# An antibody Fv against a putative bacterial transcriptional regulator

## The starting design

The starting design is an antibody Fv that sits on a putative transcriptional regulator from bacteria, mainly through its light chain (LC), with a smaller contribution from its heavy chain (HC). All structures and binding changes here come from computer prediction, and none is a laboratory measurement.

Target sequence: MPIIVRLDVMLARRKVRSIELAQAIGISETNISLLKSGKVKAIRFSTLEAICRYLQCQPGDLLEYEPEEASSERPARSETVASG

Starting Fv: VH: QVQLKQSDAELVKPGASVKISCKASGYTFSSKKVHWVKQKPEQGLDWIGYINLYNGETKYNEKFKDKVTLTADKSSSTASMHLNSLTSEDSAVYFCKRMHSGNTYWGQGTTLTVSS VL: DILMTQSHKFMSTSVGDRVSITCKASQDIRFLVAWYQQKPGRSPKVLIYSAKLRATGVPDRFTGSGSGTDFTLTISNVQSEDLTDYFCQQNYELPLTFGVGTKLELK

Predicted complex (target, then binder):
């Protein structure tokens, strides 16, 4: 998944346990666990805002994009040759 | 080094107007808002309002709405507070403040004295 | 407007003691409170934000607690430089409002 959740890093930086964050912003421990593991498919902007308000951070501190390189599974270049 | 530098102390007569400035130096703060706070001795702190340096949006505490006008100059990273129709009740120290990454930075304060 | 009440304007303590300064909000403000220290003639300095989180560079002897309406700033092992003014501020809604402050004095 090219979007990486860095909530663990920010929690460590602020010395905040995940249960404390969940209690403070009013979301379940299950939802926090899913965010920490990076297994979420979506995050509500309201949840993102609450985390940022509590930890005093930016969304970019919590989310990172890791670009995926062009796949080696692409078709052979014998059909097209691109320069450049 | 992040700093908020405010203009010098002012001594003015009742009925006059004054402009207090706040210049940010350093990089972009995480917050675009410059807040203004009034402090009188023995009376505590009053939030005046904010201006968003990025888009010029302002919000005012209702008790200062007719007294104060907030402006910003993007090119110089300067926020200004204009106070009109001054009375002795306006004598105070005025602060600008901004948030950045788990901290809050305050200007050094500008003392305004309104005296006959 | 949300009223922030600090019930003690003055509190006496000794160096090395533990002291707690309280602040009560007139309505539920969740965790949205900050604590400031202000020395005479100086700008305020943030100590605690989000009720419990210590700002960068603030010594460990300063701790914040509470949620909802009741908040506490605790200073353990009080030092002579801590004998100054402390006030709370709510960040829940505009207008932002402040407690009137508590002055910590030598007993």
């Amino acid at each position: 998944m090219p979007i990486i959740v860095r909530l663990d890093v920010m929690l460590a930086r602020r010395k905040v346990r995940s249960i404390e964050l969940a209690q403070a912003i009013g979301i379940s421990e299950t939802n926090i666990s899913l965010l920490k593991s990076g297994k979420v498919k979506a995050i509500r902007f309201s949840t993102l805002e609450a985390i940022c308000r509590y930890l005093q951070c930016q969304p970019g501190d919590l989310l990172e994009y890791e670009p995926e390189e062009a796949s080696s599974e692409r078709p052979a270049r014998s059909e097209t040759v691109a320069s450049g | 080094q992040v700093q908020l530098k405010q203009s010098d102390a002012e001594l003015v007569k009742p009925g006059a107007s004054v402009k207090i400035s706040c210049k940010a130096s350093g990089y972009t703060f995480s917050s675009k808002k410059v807040h203004w706070v009034k402090q009188k001795p023995e009376q505590g702190l009053d939030w005046i309002g904010y201006i968003n340096l990025y888009n010029g949006e302002t919000k005012y505490n209702e008790k200062f709405k007719d007294k104060v006008t907030l402006t910003a100059d993007k090119s110089s990273s300067t926020a200004s507070m204009h106070l009109n129709s001054l009375t002795s009740e306006d004598s105070a120290v005025y602060f600008c403040k901004r948030m950045h990454s788990g901290n809050t930075y305050w200007g050094q304060g500008t003392t305004l004295t309104v005296s006959s | 407007d949300i009223l922030m009440t600090q019930s003690h304007k003055f509190m006496s303590t000794s160096v090395g003691d533990r002291v707690s300064i309280t602040c009560k909000a007139s309505q539920d403000i969740r965790f949205l409170v900050a604590w400031y220290q202000q020395k005479p003639g100086r700008s305020p300095k943030v100590l605690i934000y989000s009720a419990k989180l210590r700002a960068t560079g603030v010594p460990d002897r300063f701790t914040g607690s509470g949620s909802g309406t009741d908040f506490t700033l605790t200073i353990s092992n009080v030092q002579s430089e801590d004998l100054t003014d402390y006030f709370c501020q709510q960040n829940y809604e505009l207008p932002l409002t402040f407690g009137v402050g508590t002055k910590l004095e030598l007993k």

Numbering is sequential along each chain, not by an antibody scheme. Binder residues are marked HC or LC, and unmarked residues belong to the target.

The LC covers a helical segment containing Arg53, Tyr54 and Leu55. LC Phe31 rests against Ala24, Ile25, Arg53 and Tyr54, while LC Leu53 meets Val16, Tyr54 and Leu55. LC Ser50 hydrogen-bonds to the backbone of Arg53 and Tyr54. Arg53 also touches LC Leu32, bonds to the backbone of LC Asn91 and lies near the like charge of LC Arg30. The framework residue LC Tyr49 hydrogen-bonds to Arg14 and, like HC Met99, leans on the loop residue Gln56.

Each mutant is built on, and compared with, the baseline, meaning the best design so far.

## The CDR3 loops and the patch around Tyr54

The first mutant is HC Met99Leu + HC Ser101Asn + LC Phe31Tyr. The methionine lies against Gln56, the serine grazes Arg14 and Gln56, and the phenylalanine covers Ala24, Ile25, Arg53 and Tyr54. Predicted binding after these mutations is reduced. The model cannot place the mutant reliably, so its contacts are unknown. A hydroxyl may be unwelcome on the largely nonpolar patch under LC Phe31, but either HC mutation could be responsible.

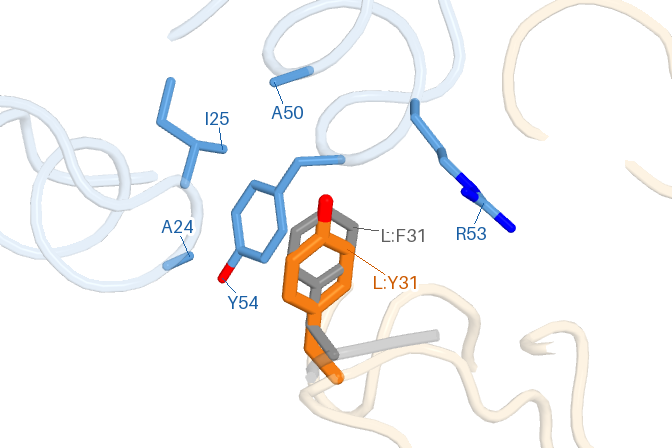
LC Phe31Tyr near Ala24, Ile25, Arg53 and Tyr54, with the old side chain gray, the new one orange and target residues blue. Here and below, any dashes link polar atoms that lie close in one sampled model; the discussion ignores those that don't recur across predictions.

HC Ser101Tyr + HC Asn103Thr + LC Asn91His replaces two HC residues that brush Gln56, the serine also skimming Arg14, and an LC residue whose backbone bonds to Arg53. Introducing this set lowers the predicted affinity. No dependable pose emerges. The new rings might crowd the interface, though their effects cannot be separated.

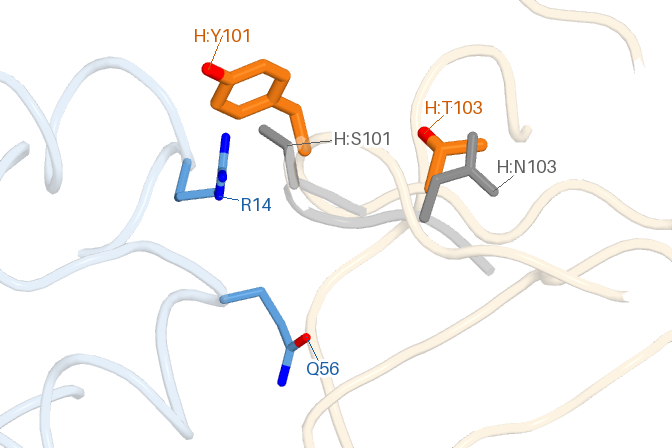
HC Ser101Tyr and HC Asn103Thr beside Arg14 and Gln56.

In LC Leu53Ile + LC Asn91Asp, the leucine starts out against Val16, Tyr54 and Leu55, and the asparagine supplies the backbone bond to Arg53. Predicted binding goes up, and this mutant becomes the baseline. LC Ile53 keeps the leucine's partners and also reaches Arg14. LC Asp91 retains the backbone bond, and HC Gly102 gains a backbone-to-backbone hydrogen bond with Gln56. Isoleucine's branching may fit the surface better, and an acid may suit the surroundings of Arg53, although no salt bridge is seen. Neither mutation can be credited alone.

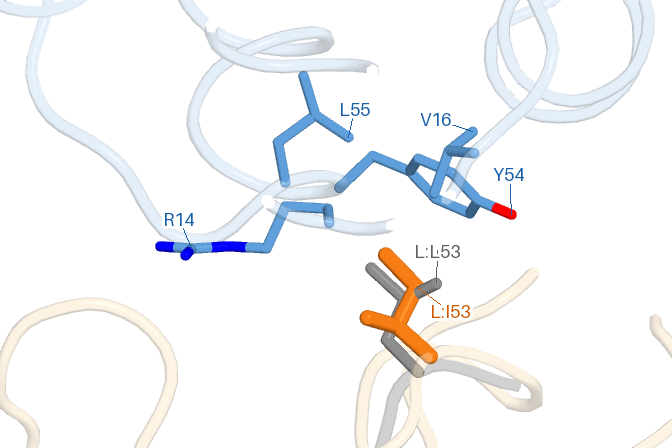
LC Leu53Ile among Arg14, Val16, Tyr54 and Leu55.

## The LC framework and neighbouring loops

HC Ser30Asp + HC Asn103Asp + LC Tyr49Ile alters a serine resting on Gln58, an asparagine now without a steady partner, and the tyrosine that bonds to Arg14 and touches Gln56. Binding to the target is predicted to be about unchanged, so the baseline stays. HC Asp30 only grazes Gln58, and HC Asp103 makes no lasting contact. LC Ile49 keeps Gln56 but gives up the Arg14 bond, while the backbone of HC Ser101 gains one to Arg14. That exchange may explain the even result.

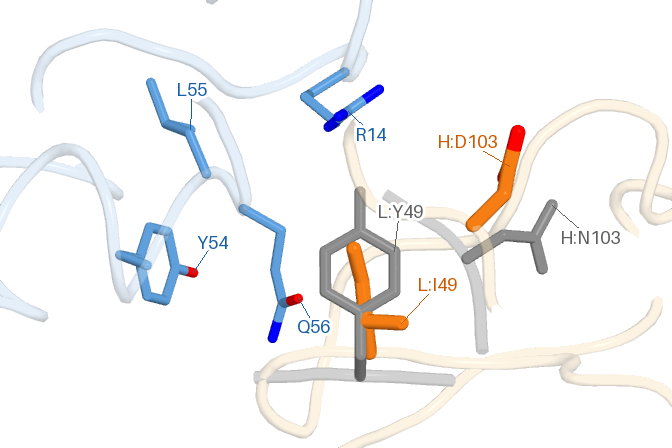
LC Tyr49Ile and HC Asn103Asp, shown with Arg14, Tyr54, Leu55 and Gln56.

LC Tyr49Lys changes the same tyrosine between Arg14 and Gln56, this time alone. Introducing it sharply lowers the predicted affinity, and the model finds no convincing pose. Lysine probably brings a positive charge too close to Arg14 while removing a broad packing surface.

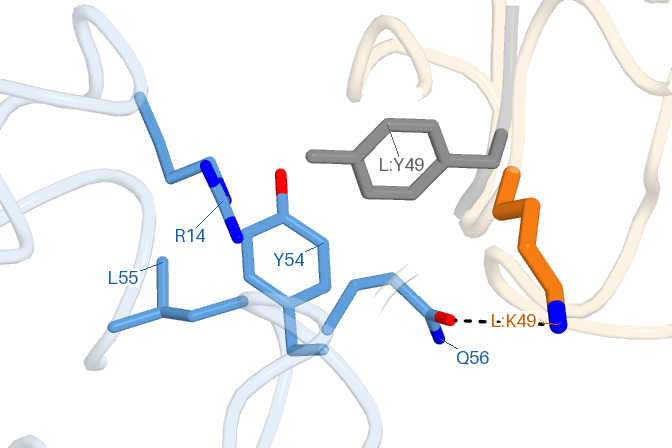
LC Tyr49Lys beside Arg14, Tyr54, Leu55 and Gln56.

LC Leu32Trp + LC Tyr49Met + LC Tyr92Asp pairs another replacement of that tyrosine with changes to a leucine that lies against Arg53 and a tyrosine that just reaches it. Modelled binding goes far down, leaving no trustworthy complex to inspect. Tryptophan may be too bulky beside Arg53, or flexible methionine may support Gln56 poorly.

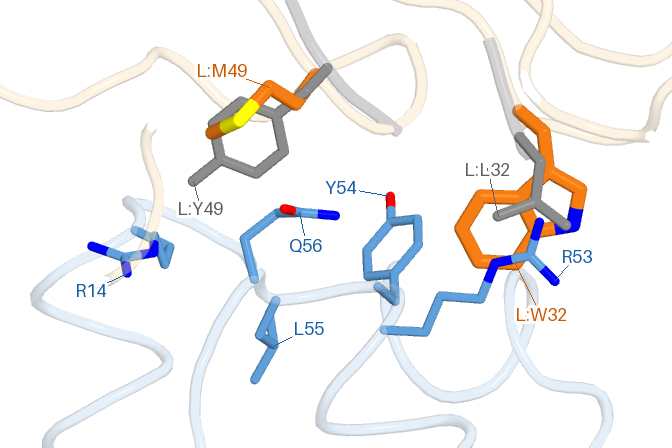
LC Tyr49Met and LC Leu32Trp near Arg14, Arg53, Tyr54 and Gln56.

## LC CDR1 and CDR2 at the Tyr54 helix

LC Phe31Leu + LC Ser50Lys replaces the ring over Ala24, Ile25, Arg53 and Tyr54, along with the serine that in this baseline touches Tyr54 and bonds to its backbone. Predicted binding after the pair is greatly reduced, and the pose is unresolved. Serine can make a short hydrogen bond in a tight space, where a long lysine plausibly cannot fit. Losing the ring may add to the cost.

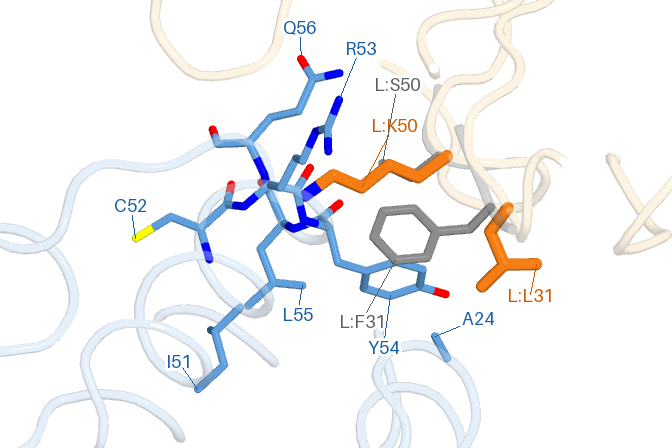
LC Phe31Leu and LC Ser50Lys, laid onto the baseline pose near Ala24, Arg53 and Tyr54.

LC Ser50Lys + LC Tyr92Phe again changes the serine bonded to Tyr54, now with the tyrosine at the fringe of Arg53. Introducing these mutations lowers the expected affinity by a wide margin, again without a reliable pose. The second mutation only removes a hydroxyl from a peripheral residue, so the lysine shared with the previous mutant is the likelier cause.

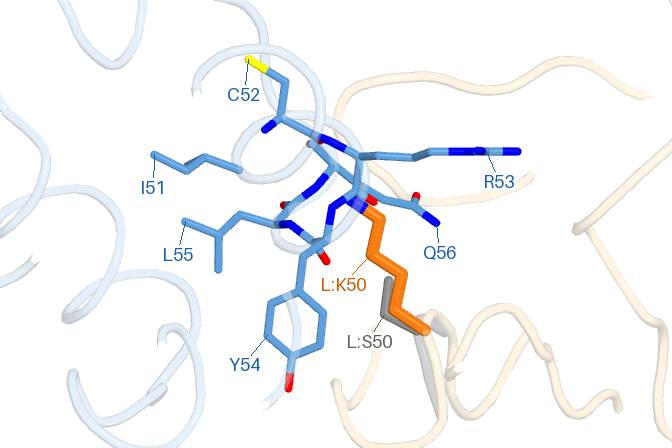
LC Ser50Lys, laid onto the baseline pose beside Cys52, Arg53, Tyr54 and Leu55.

## The Arg14–Gln56 face and the Ala24 patch

LC Tyr49Phe removes just the hydroxyl from the ring that bonds to Arg14 and leans on Gln56. Predicted binding goes up, and the mutation joins the baseline. LC Phe49 packs against both residues, and the backbone of HC Ser101 now bonds to Arg14, as it does in the LC Ile49 mutant. Removing the hydroxyl seems to free Arg14 for the HC, while the ring supplies packing against Arg14 that isoleucine does not.

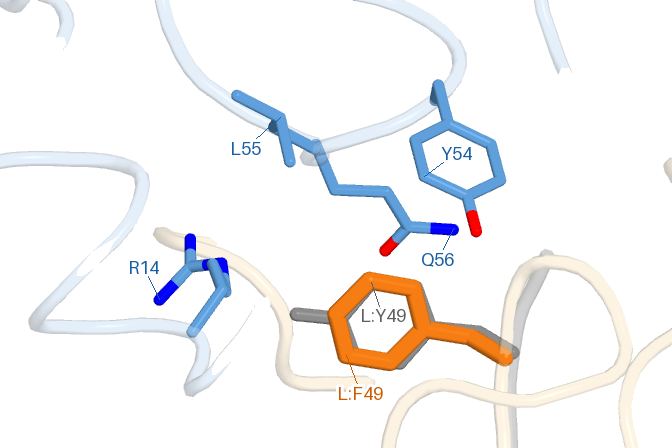
LC Tyr49Phe next to Arg14, Tyr54, Leu55 and Gln56.

HC Ser101Ala + LC Phe49Lys changes both of those partners of Arg14, the serine bonded through its backbone and the ring that also meets Gln56. Computed binding after this pair is much reduced, and the Fv has no well-defined placement. Alanine could in principle keep a backbone bond, so suspicion falls on the lysine, which is also costly alone.

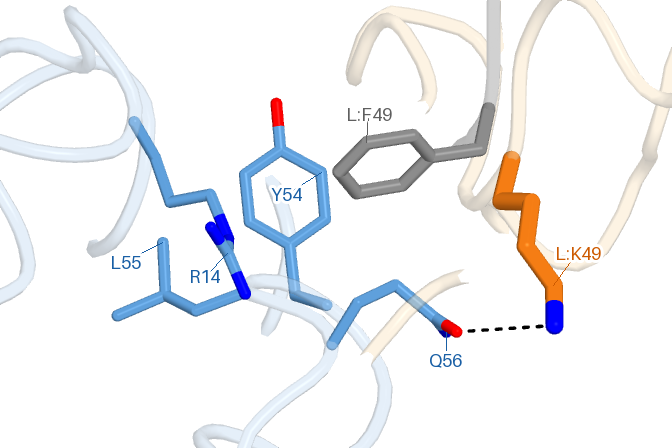
LC Phe49Lys with Arg14, Tyr54, Leu55 and Gln56.

HC Gly102Arg + LC Phe49Val replaces the glycine paired with the Gln56 backbone and the ring on Arg14 and Gln56. Introducing the two steeply lowers the predicted affinity. No credible pose is available. Arginine would add bulk and positive charge near Arg14, and valine may be too short to fill the ring's place.

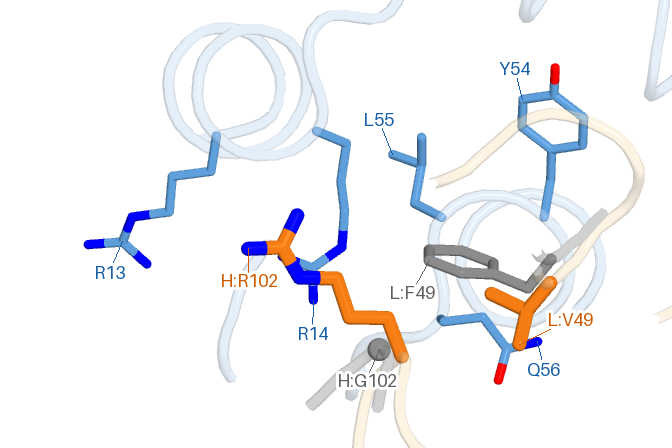
HC Gly102Arg and LC Phe49Val near Arg13, Arg14, Tyr54 and Gln56.

LC Phe31Val + LC Phe49Leu exchanges two rings for aliphatic side chains. In this baseline the first covers Ala24 and Tyr54, and the second Arg14 and Gln56. Expected binding goes down heavily, and the model does not settle on a pose. Lost packing area is a plausible cause. Since isoleucine is tolerated at LC position 49 in an earlier combination, LC Val31 may bear much of the cost.

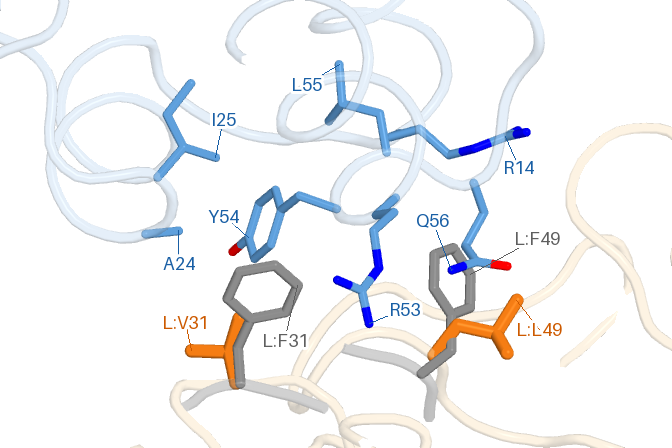
LC Phe31Val and LC Phe49Leu, shown with Arg14, Ala24, Tyr54 and Gln56.

LC Phe31Gln changes only the ring on Ala24 and Tyr54. Binding to the target is predicted to be reduced. Glutamine still touches Ala24 but loses Tyr54, which suggests that a broad nonpolar ring spans these two residues better than a flexible polar chain.

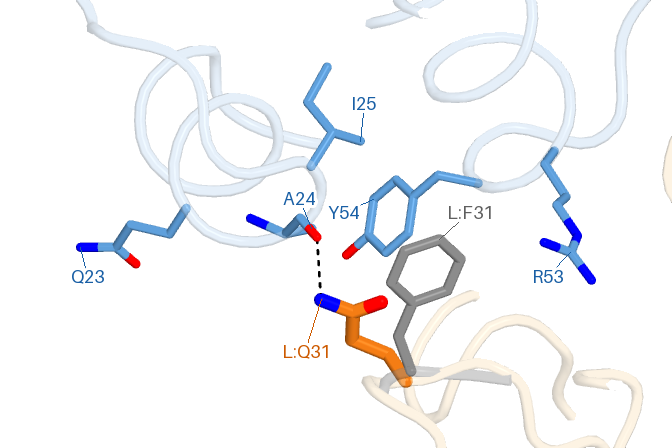
LC Phe31Gln near Gln23, Ala24, Ile25, Arg53 and Tyr54.

## The HC loops and adjoining LC contacts

HC Ser30Asp + HC Met99Pro + HC Ser101Gln alters the serine on Gln58, the methionine on Gln56 and the serine whose backbone bonds to Arg14. Introducing the three raises the predicted affinity, and all are carried into the baseline. HC Asp30 still rests on Gln58, and HC Pro99 has no stable target contact. HC Gln101 keeps the Arg14 bond and adds a hydrogen bond to Asp61. Glutamine's reach may account for the gain, and proline may stiffen the loop, but neither is tested alone.

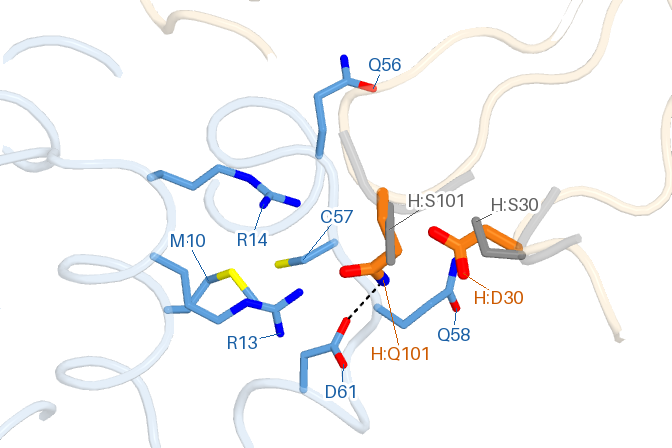
HC Ser101Gln and HC Ser30Asp near Arg14, Gln56, Gln58 and Asp61.

LC Phe49Trp enlarges the ring that lies against Arg14 and Gln56. Predicted binding goes a long way down. Tryptophan keeps Gln56 but loses Arg14. HC Gln101 loses its bonds to Arg14 and Asp61, and HC Gly102 its bond to Gln56, while LC Phe31 picks up Arg53. The larger ring probably pushes the HC CDR3 loop out of register with the target.

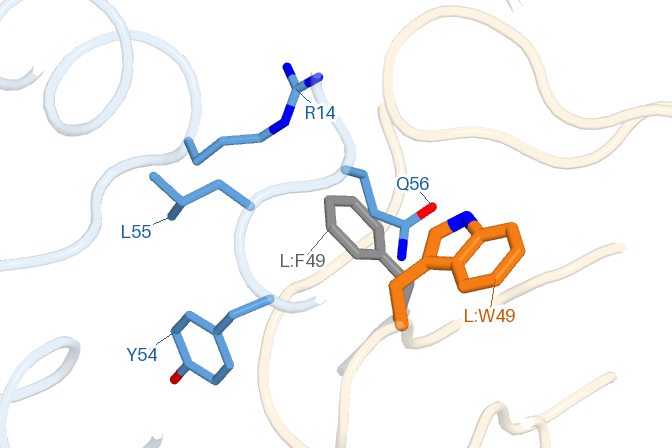
LC Phe49Trp beside Arg14, Tyr54, Leu55 and Gln56.

HC Asp30Gln + LC Ile53Leu + LC Tyr92Ser changes the aspartate on Gln58, the isoleucine against Arg14, Val16, Tyr54 and Leu55, and the tyrosine that skims Arg53. Modelled binding after these mutations is reduced. HC Gln30 and LC Ser92 keep much the same contacts, but LC Leu53 no longer reaches Arg14. This mirrors the earlier gain with isoleucine and suggests that its shape matters, although the other mutations may contribute.

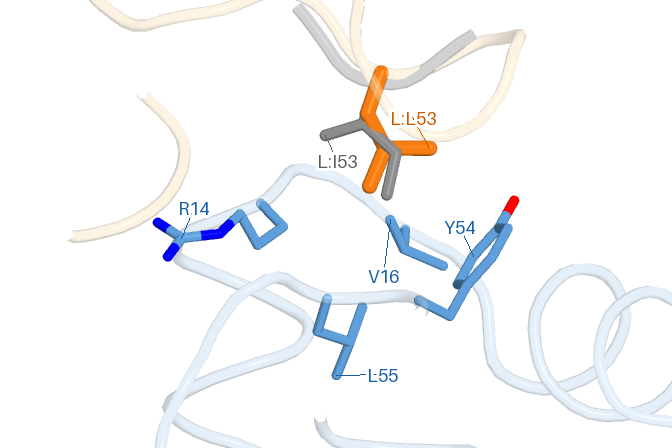
LC Ile53Leu among Arg14, Val16, Tyr54 and Leu55.

HC Gly102Ser adds a small side chain to the residue bonded to the Gln56 backbone. Introducing it greatly lowers the predicted affinity. The serine lies against Arg14 instead of bonding to Gln56, and HC Gln101 loses its bonds to Arg14 and Asp61. LC Phe31 gains Ile25 and LC Ser50 bonds to the Arg53 backbone, evidently without making up the loss. The loop probably needs glycine's small size or backbone freedom.

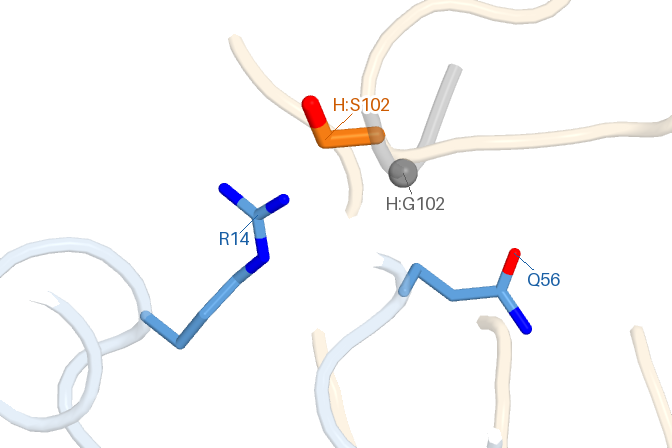
HC Gly102Ser next to Arg14 and Gln56.

## The resulting interface

The best design carries HC Ser30Asp + HC Met99Pro + HC Ser101Gln and LC Tyr49Phe + LC Leu53Ile + LC Asn91Asp. It is predicted to bind far better than the starting Fv, with moderate confidence in the modelled interface.

Final Fv: VH: QVQLKQSDAELVKPGASVKISCKASGYTFDSKKVHWVKQKPEQGLDWIGYINLYNGETKYNEKFKDKVTLTADKSSSTASMHLNSLTSEDSAVYFCKRPHQGNTYWGQGTTLTVSS VL: DILMTQSHKFMSTSVGDRVSITCKASQDIRFLVAWYQQKPGRSPKVLIFSAKIRATGVPDRFTGSGSGTDFTLTISNVQSEDLTDYFCQQDYELPLTFGVGTKLELK

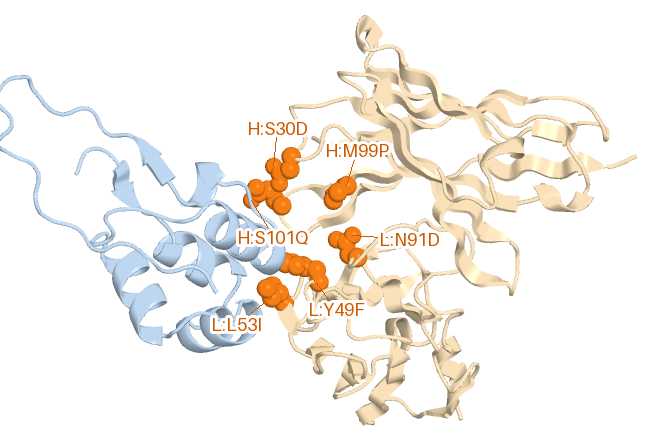
The final complex, with the target pale blue, the binder pale orange and side chains that differ from the start as orange spheres.

The predictions favor nonpolar packing around Tyr54, joined to hydrogen bonds from the HC CDR3 loop. On the LC, that means phenylalanine at position 31 across Ala24 and Tyr54, a small serine at 50 for the Tyr54 backbone, and phenylalanine at 49 against Arg14 and Gln56. Isoleucine at LC 53 covers Arg14, Val16, Tyr54 and Leu55, while LC Leu32 and the backbone of LC Asp91 hold Arg53. On the HC, they favor glycine at 102 for the Gln56 backbone and glutamine at 101 for Arg14 and Asp61, with Asp30 resting on Gln58. Support for LC Ile53, LC Asp91 and the HC substitutions comes only from combined mutations.

The predictions disfavor lysine or tryptophan at LC 49 and even a small side chain at HC 102. Lysine at LC 50 and smaller or more polar replacements for LC Phe31 also look best avoided.